Design review: an antibody Fv against a Bacillota CoA binding domain protein

A phenylalanine on a helix is the landmark of this site on the CoA binding domain protein from Bacillota. Around it lie other nonpolar residues and loops carrying charged side chains.

Target sequence: MTIQQALDQKVWAVIGATDKTEKFGYKIYKCLKDHGYEVYPVNPNVAEVDGDKCYSSLSALPVVPAVVDFVVPESAGLAALDECKELGISTVWLQPGADKPSVVEKAHALNLHVIQDCVLVQLP

Starting Fv: VH: EVQLVQSGAEVKKPGASVKVSCKASGYYFTIYSIHWVRQAPGQGLEWIGGIWPDNGKTKYRQKFQGRVTMTADTSTSTVYMELSSLRSEDTAVYYCARVNENMASYYDTSWLDVWGQGTLVTVSS VL: DVQVTQSPSSLSASVGDRVTITCRSSQSHSDSDGDAYLSWYLHKPGKAPQLLIYEASNRASGVPDRFSGSGSGTDFTLTISSLQPEDFATYYCMQGYDGIFTFGQGTKVEIK

Predicted starting complex, target first:
């Protein structure tokens, strides 16, 4: 799957979205929302992001996203990959820093489509 | 290609102010902060402060607090650093640099990935 | 206040030598493995500084394989495995944390 093919998908989730406006988890969520994507913020420690309900996990989402954007550290990313596989989510977008070798290797081992890029660069 | 292009050399008298520009190109200007670093003759590199262009937030080294002002113009993708009440020890080459960081870290860790060519500011009576 | 100290302050070496520069921070970030905060820069007279290593051990794009970084906590090392004539420069480490940057004092590498 190419970067453009992923960007053509309408339903996204951002794992590591946050209400702290200086953090990239907020900026990435806001960028997708402002570009018209159906995007869901996921963070077990946050109730709302940019005034929208934030979900505790991927399994708590009301829909199955086509693309999951990862903006979390290694351990959280490894756990979220298992959740992606269980839910039938086939495409993961690893932001800079979320793409540690272990996370990339596990995503490939699970036969997930892996994109290593930054949404903020692709959607200015 | 990513570039930071700075304004030209300046000669100033003690007590004056200087305003140095840094024009960014080749990337989306508001994604990355721009910070300023100087090197006085015979000295090492010294961080002055930085600006986040998306919201105009600034952070300054305590030594410069009250004398430095950084601003950003998103319409021209340009950052400005103004240093006031100049003294002879402010004679230095001033660099702007783009800050990159690990977006996914719980820690706010960062580094300076692209640098401007430098601007010599000479303060002499 | 964080202090970052490099050793040595200067050195002379021949082409082909292995060169090691160390960097010590006065404060480790308590929640860190250490390797995410430190970067290394090369600076030649009349030129802008150039990023060599970020997050303690990652080579920046276009940086030759002879440059490597290691370390964690408070102690970090830059190694040049086989010194080349173009490697004559002053090298700086820098700790970048929470939008605050602290440079080491620099290490001048002279080629004999």
């Amino acid at each position: 799957m190419t970067i453009q093919q992923a960007l053509d998908q309408k339903v996204w989730a951002v794992i590591g979205a946050t209400d702290k406006t200086e953090k990239f988890g907020y900026k990435i969520y806001k960028c997708l929302k402002d570009h018209g994507y159906e995007v869901y913020p996921v963070n077990p420690n946050v109730a709302e992001v940019d005034g929208d309900k934030c979900y505790s996990s991927l399994s708590a989402l009301p829909v199955v996203p086509a693309v999951v954007d990862f903006v979390v550290p290694e351990s959280a990313g490894l756990a979220a990959l298992d959740e992606c596989k269980e839910l039938g989510i086939s495409t993961v977008w690893l932001q800079p820093g979320a793409d540690k070798p272990s996370v990339v290797e596990k995503a490939h081992a699970l036969n997930l489509h892996v994109i290593q890029d930054c949404v903020l660069v692709q959607l200015p | 290609e990513v570039q930071l292009v700075q304004s030209g050399a300046e000669v100033k008298k003690p007590g004056a102010s200087v305003k140095v520009s840094c024009k960014a190109s080749g990337y989306y200007f508001t994604i990355y902060s721009i910070h300023w670093v100087r090197q006085a003759p015979g000295q090492g590199l010294e961080w002055i402060g930085g600006i986040w262009p998306d919201n105009g937030k600034t952070k300054y080294r305590q030594k410069f607090q009250g004398r430095v002002t950084m601003t950003a113009d998103t319409s021209t993708s340009t950052v400005y650093m103004e240093l006031s009440s100049l003294r002879s020890e402010d004679t230095a080459v001033y660099y702007c640099a783009r800050v990159n960081e690990n977006m996914a870290s719980y820690y706010d860790t960062s580094w300076l990935d692209v640098w401007g060519q430098g601007t010599l500011v000479t303060v002499s009576s | 206040d964080v202090q970052v100290t490099q050793s040595p302050s200067s050195l002379s070496a021949s082409v082909g030598d292995r060169v090691t520069i160390t960097c010590r921070s006065s404060q480790s970030h308590s929640d860190s493995d250490g390797d995410a905060y430190l970067s290394w820069y090369l600076h030649k007279p009349g030129k802008a500084p150039q990023l060599l290593i970020y997050e303690a051990s990652n080579r920046a794009s276009g940086v030759p394989d002879r440059f490597s970084g290691s370390g964690s906590g408070t102690d970090f090392t830059l190694t040049i495995s086989s010194l080349q004539p173009e490697d004559f420069a002053t090298y700086y480490c820098m700790q970048g944390y929470d939008g605050i940057f602290t440079f080491g004092q620099g290490t001048k590498v002279e080629i004999k």

Nothing here was measured: all structures and outcomes come from a model that predicts structure. Numbering runs sequentially along each chain rather than by an antibody scheme. Binder residues are marked VH or VL, and unmarked residues belong to the target.

The starting design works mainly through CDR-H3. VH Glu101 and VH Met103 lie against Phe24, VH Ala104 and VH Tyr106 meet neighbouring target loops, and VH Asp108 forms a salt bridge with Lys23. From CDR-H2, VH Asp54 pairs with Lys27. In CDR-H1, VH Ile31 rests on Leu120 and Val121, and VH Tyr28 on Pro124. Each round mutates the baseline, meaning the best design so far, and is judged against it.

Round 1. VH Asn102Gln + VL Glu55Asp is predicted to bind more weakly. In the baseline, VH Asn102 in CDR-H3 only grazes Pro96, Gly97 and Lys100, and VL Glu55 in CDR-L2 just reaches Lys100. Each mutation keeps its functional group and changes the length by one carbon. The variant has no reliable pose, and such light contacts neither explain the loss nor show which mutation causes it.

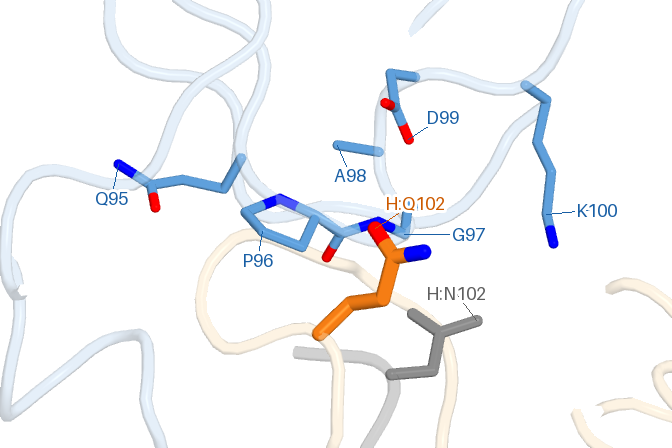
VH Asn102Gln laid onto the baseline pose, with the old side chain gray, the new one orange and target residues, including Pro96, Gly97 and Lys100, blue. The close-ups each come from a single predicted structure, whose polar contacts are dashed; the description keeps to bonds found in a majority of the models.

Round 2. With VH Met103Leu, computed binding goes down sharply. The methionine nestles against Phe24, Pro96 and Cys118, and its backbone hydrogen-bonds to that of Pro96. The model cannot place the mutant with confidence. Leucine is also nonpolar, but shorter and branched, which suggests that this spot asks for a particular shape and that hydrophobicity alone is not enough.

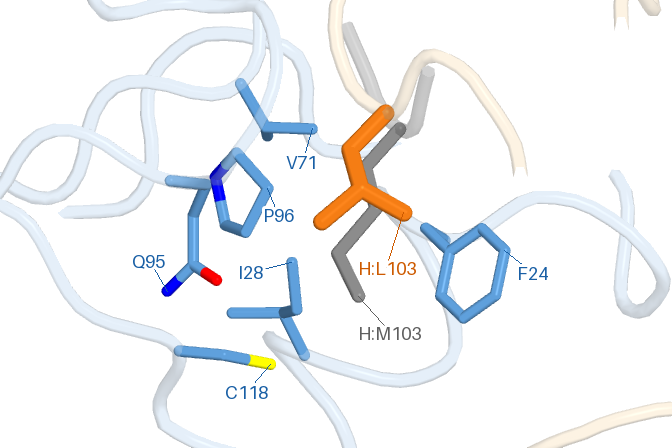
VH Met103Leu superimposed on the baseline pose, among Phe24, Pro96 and Cys118.

Round 3. VH Glu101Asn + VH Met103Arg is inferior by the score. Both original residues touch Phe24, and no dependable pose emerges once they are replaced. Arginine is long and flexible but would bring a charge into largely nonpolar surroundings, while asparagine shortens and neutralizes the glutamate. Either mutation could be responsible.

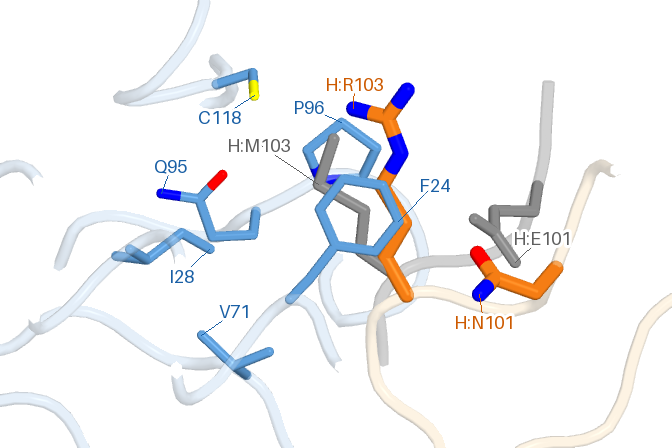
VH Glu101Asn + VH Met103Arg, shown with Phe24, Ile28, Pro96 and Cys118.

Round 4. VH Asn102Asp + VH Met103Pro makes the design less likely to bind, by the model. The new pose is uncertain. Proline lacks methionine's reach toward Phe24 and Cys118, constrains the loop and has no backbone NH to donate. That is a plausible cause, though this round cannot separate it from the effect of the aspartate next door.

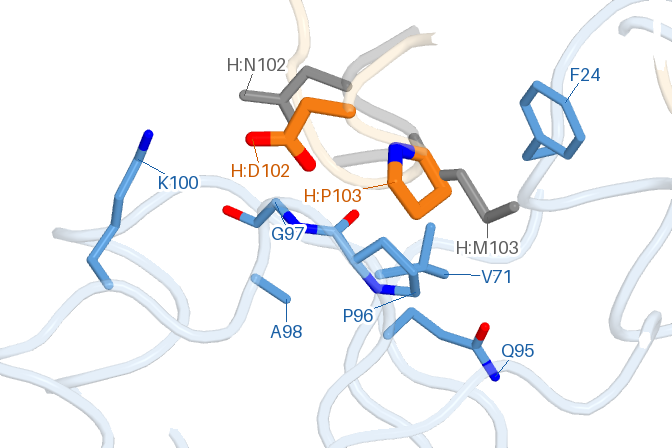
VH Asn102Asp + VH Met103Pro laid onto the baseline pose, near Phe24, Pro96, Gly97 and Lys100.

Round 5. VH Glu101Asp lowers computed binding. The glutamate lies against Phe24, whereas the aspartate variant yields no trustworthy arrangement. Since the charge is unchanged, length probably matters: the extra methylene may supply both surface for the aromatic ring and reach for the carboxylate.

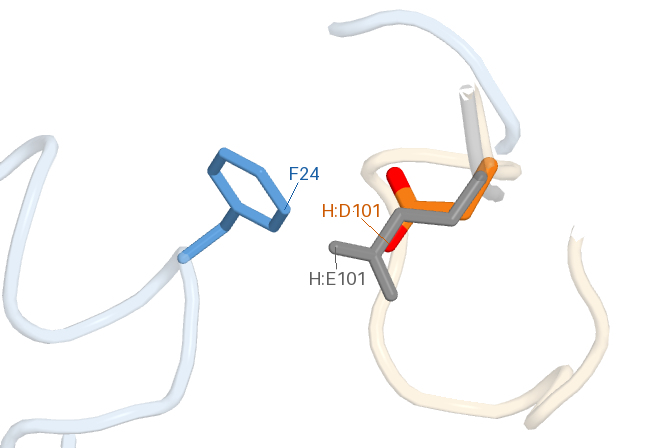
VH Glu101Asp overlaid on the baseline pose beside Phe24.

Round 6. VH Met103Ile + VH Ser105Gln is predicted to bind much more weakly. The serine, also in CDR-H3, only brushes Lys23, so the methionine has far more contact to lose. Isoleucine branches right beside the backbone and may fit poorly among Phe24, Pro96 and Cys118, echoing the leucine result. Without a settled pose or a separate test, the glutamine may share the blame.

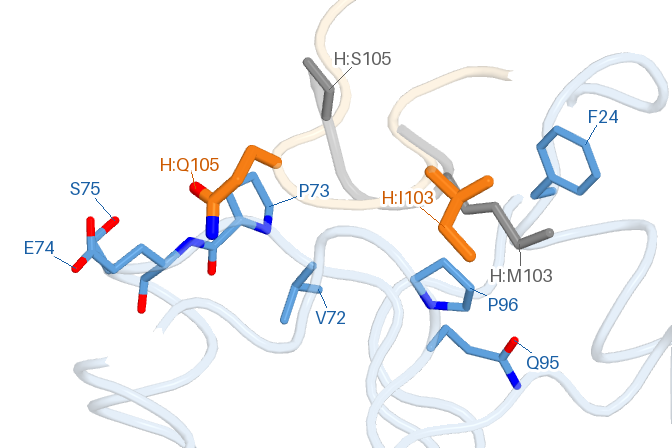
VH Met103Ile + VH Ser105Gln set onto the baseline pose, with Phe24, Pro73, Glu74 and Pro96.

Round 7. VH Met103Phe comes out inferior by the score, so the starting design remains the baseline. An aromatic ring could in principle pair with Phe24, but the model finds no convincing placement for this variant. The broad, rigid ring is probably less able than methionine to adapt to the space between Phe24 and Pro96.

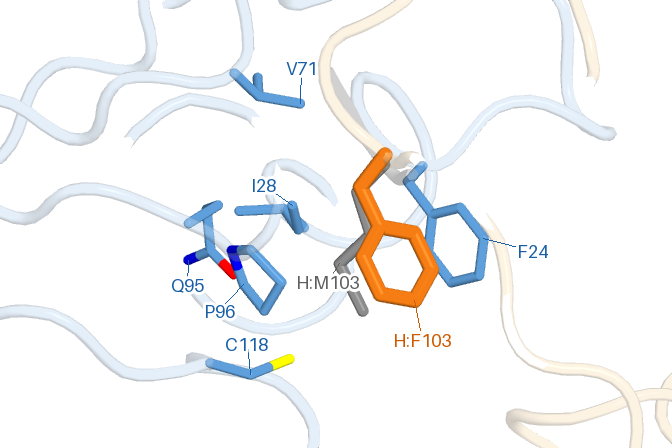
VH Met103Phe laid onto the baseline pose, among Phe24, Ile28, Pro96 and Cys118.

Round 8. VL Gly99Tyr is predicted to bind more tightly and enters the baseline. The glycine, in CDR-L3, has no lasting contact with the target, while the tyrosine lies against Glu22. Elsewhere, VH Trp52 also meets Glu22, VH Glu101 gains a salt bridge with Lys23, and VH Met103 reaches Gln95, although VH Ile31 loses Val121. The ring can cover the aliphatic part of the glutamate and seems to help seat the Fv on this charged loop.

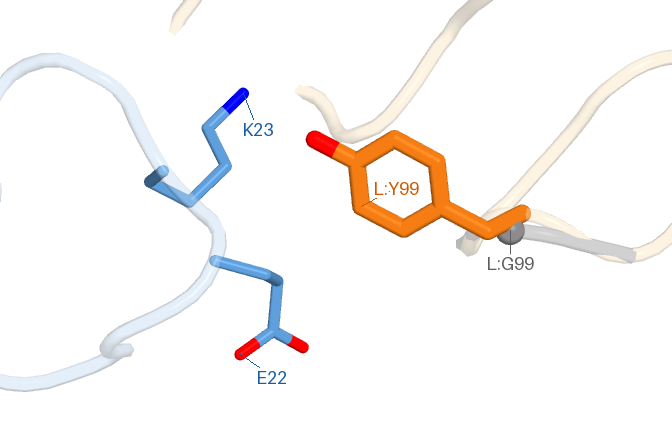
VL Gly99Tyr beside Glu22 and Lys23, with the previous binder laid onto the new pose.

Round 9. With VH Glu101Arg + VL Asp33Glu, the design is far less likely to bind, by the model. VH Glu101 now both touches Phe24 and pairs with Lys23, whereas VL Asp33 in CDR-L1 makes no consistent contact. Arginine would put a positive charge beside the lysine, making it the likelier culprit. That remains an inference, since the mutations come together and the pose is unresolved.

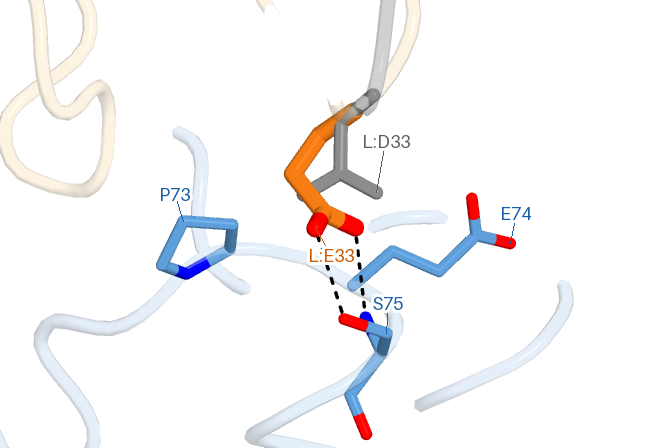
VL Asp33Glu, shown with Pro73, Glu74 and Ser75.

Round 10. VH Ala104Lys sends computed binding steeply down. The alanine tucks between two target loops, with Val71 and Val72 on one and Gly97 and Ala98 on the other. The lysine variant cannot be positioned reliably. A niche that suits a methyl group probably has no room for a long side chain, and these residues offer no opposite charge.

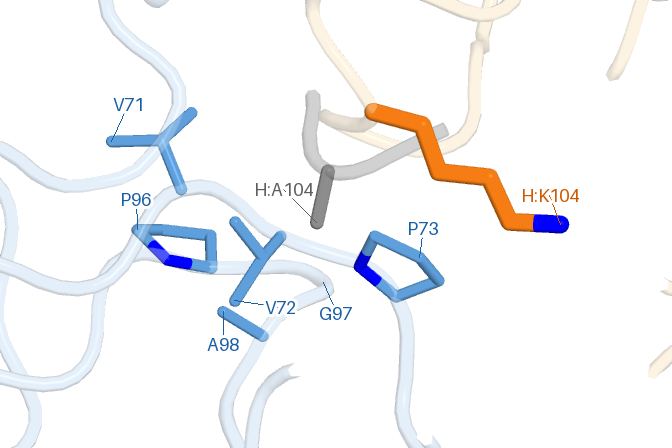
VH Ala104Lys with Val71, Val72, Gly97 and Ala98.

Round 11. VH Asn102Asp, this time alone, is superior by the score and is carried forward. The asparagine skims Gly97, and the aspartate skims both Gly97 and Lys100, while VH Met103 loses its contact with Gln95. Attraction between the new carboxylate and Lys100 is a reasonable explanation, though the contact is faint. The result also points to the proline as the problem in round 4, albeit on a different baseline.

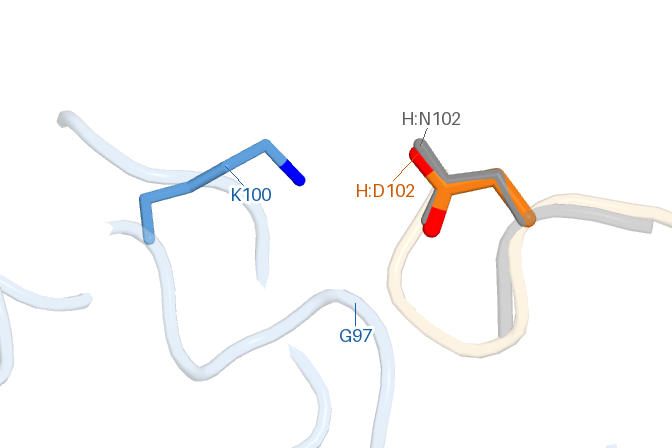
VH Asn102Asp next to Gly97 and Lys100.

Round 12. For VL Tyr99Gln, predicted binding is much weaker. In the current baseline, the tyrosine both rests on Glu22 and hydrogen-bonds to its backbone, but glutamine holds no stable contact. VH Lys57 also loses a hydrogen bond to Thr21, and VL Asp98 ends up near the like charge of Glu22. With glycine and glutamine both faring worse, the tyrosine's broad ring appears to matter beyond any ability to hydrogen-bond.

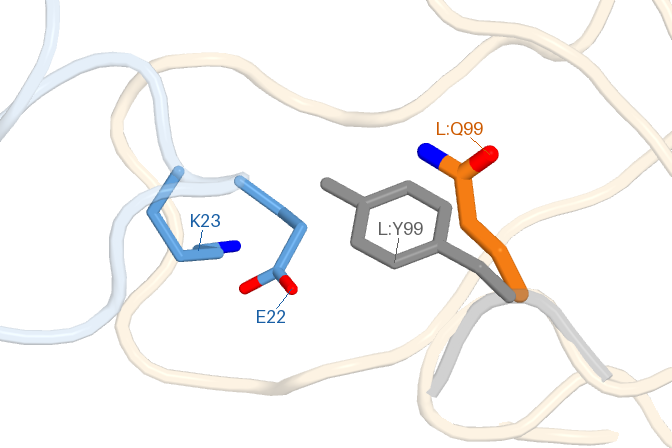
VL Tyr99Gln beside Glu22 and Lys23.

Round 13. VH Tyr28Thr + VH Ser33Ala raises computed binding, and both CDR-H1 mutations join the baseline. The tyrosine, by now lying on Val121, gives way to a threonine that only grazes Leu120 and Val121. Neither serine nor alanine at VH position 33 steadily touches the target. The gains come elsewhere: VH Ile31 recovers Val121, VH Asp102 forms a salt bridge with Lys100, and VH Met103 reaches Ile28, while VH Lys57 slips off Glu22. The smaller side chains may let the loops settle better, but neither can be credited alone.

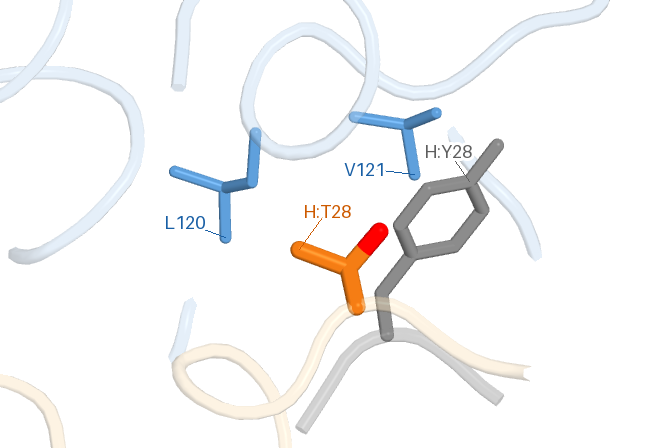
VH Tyr28Thr near Leu120 and Val121.

Round 14. VH Met103Glu leaves the design less likely to bind, by the model, and is not kept. The methionine at this stage contacts Phe24, Ile28, Gln95, Pro96 and Cys118. Glutamate retains Phe24 and Pro96 and hydrogen-bonds to Gln95, but gives up Ile28 and Cys118. Its flexible stem seems to fit, yet the new bond probably cannot repay the lost packing and the cost of partly burying a charge.

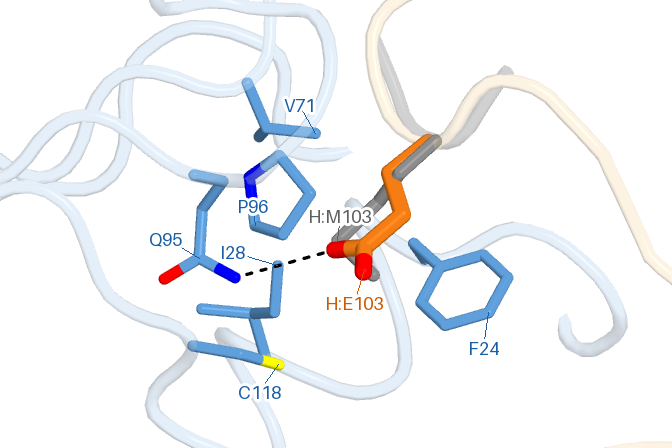
VH Met103Glu among Phe24, Ile28, Gln95, Pro96 and Cys118.

The best design is the one from round 13, which is far superior to the start by the score and has a confidently predicted interface. It carries VH Tyr28Thr + VH Ser33Ala + VH Asn102Asp + VL Gly99Tyr.

Final Fv: VH: EVQLVQSGAEVKKPGASVKVSCKASGYTFTIYAIHWVRQAPGQGLEWIGGIWPDNGKTKYRQKFQGRVTMTADTSTSTVYMELSSLRSEDTAVYYCARVNEDMASYYDTSWLDVWGQGTLVTVSS VL: DVQVTQSPSSLSASVGDRVTITCRSSQSHSDSDGDAYLSWYLHKPGKAPQLLIYEASNRASGVPDRFSGSGSGTDFTLTISSLQPEDFATYYCMQGYDYIFTFGQGTKVEIK

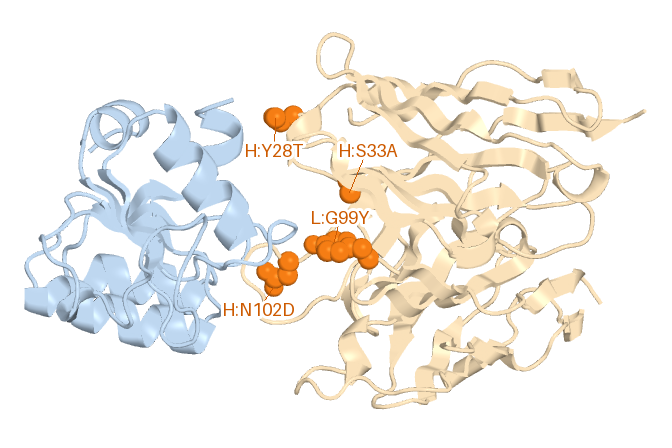
The whole final complex, with the target pale blue, the binder pale orange and the side chains that differ from the start as orange spheres.

The predictions favor a nonpolar centre supplied by CDR-H3. VH position 103 wants methionine, whose long, unbranched, uncharged side chain fits among Phe24, Ile28, Pro96 and Cys118. VH position 104 appears to need something small, such as alanine, beside Val71 and Gly97. VH Ile31 and VH Tyr106 extend this packing, though neither is varied here.

Around that centre, the model prefers acidic residues facing the target's lysines: a full-length glutamate at VH position 101 for Lys23 and an aspartate at VH position 102 for Lys100. The untested VH Asp54 and VH Asp108 follow the same pattern. Glu22 is best met by tyrosine at VL position 99, alongside VH Trp52, and the smaller VH Thr28 and VH Ala33 are favored as a pair.

By these predictions, the things to avoid are branched, cyclic or charged replacements for VH Met103, a long charged residue in place of VH Ala104, shortening VH Glu101 or probably reversing its charge, and removing the ring of VL Tyr99. The computed gains all come from positions with little or only peripheral contact, while the central side chains stay as they are.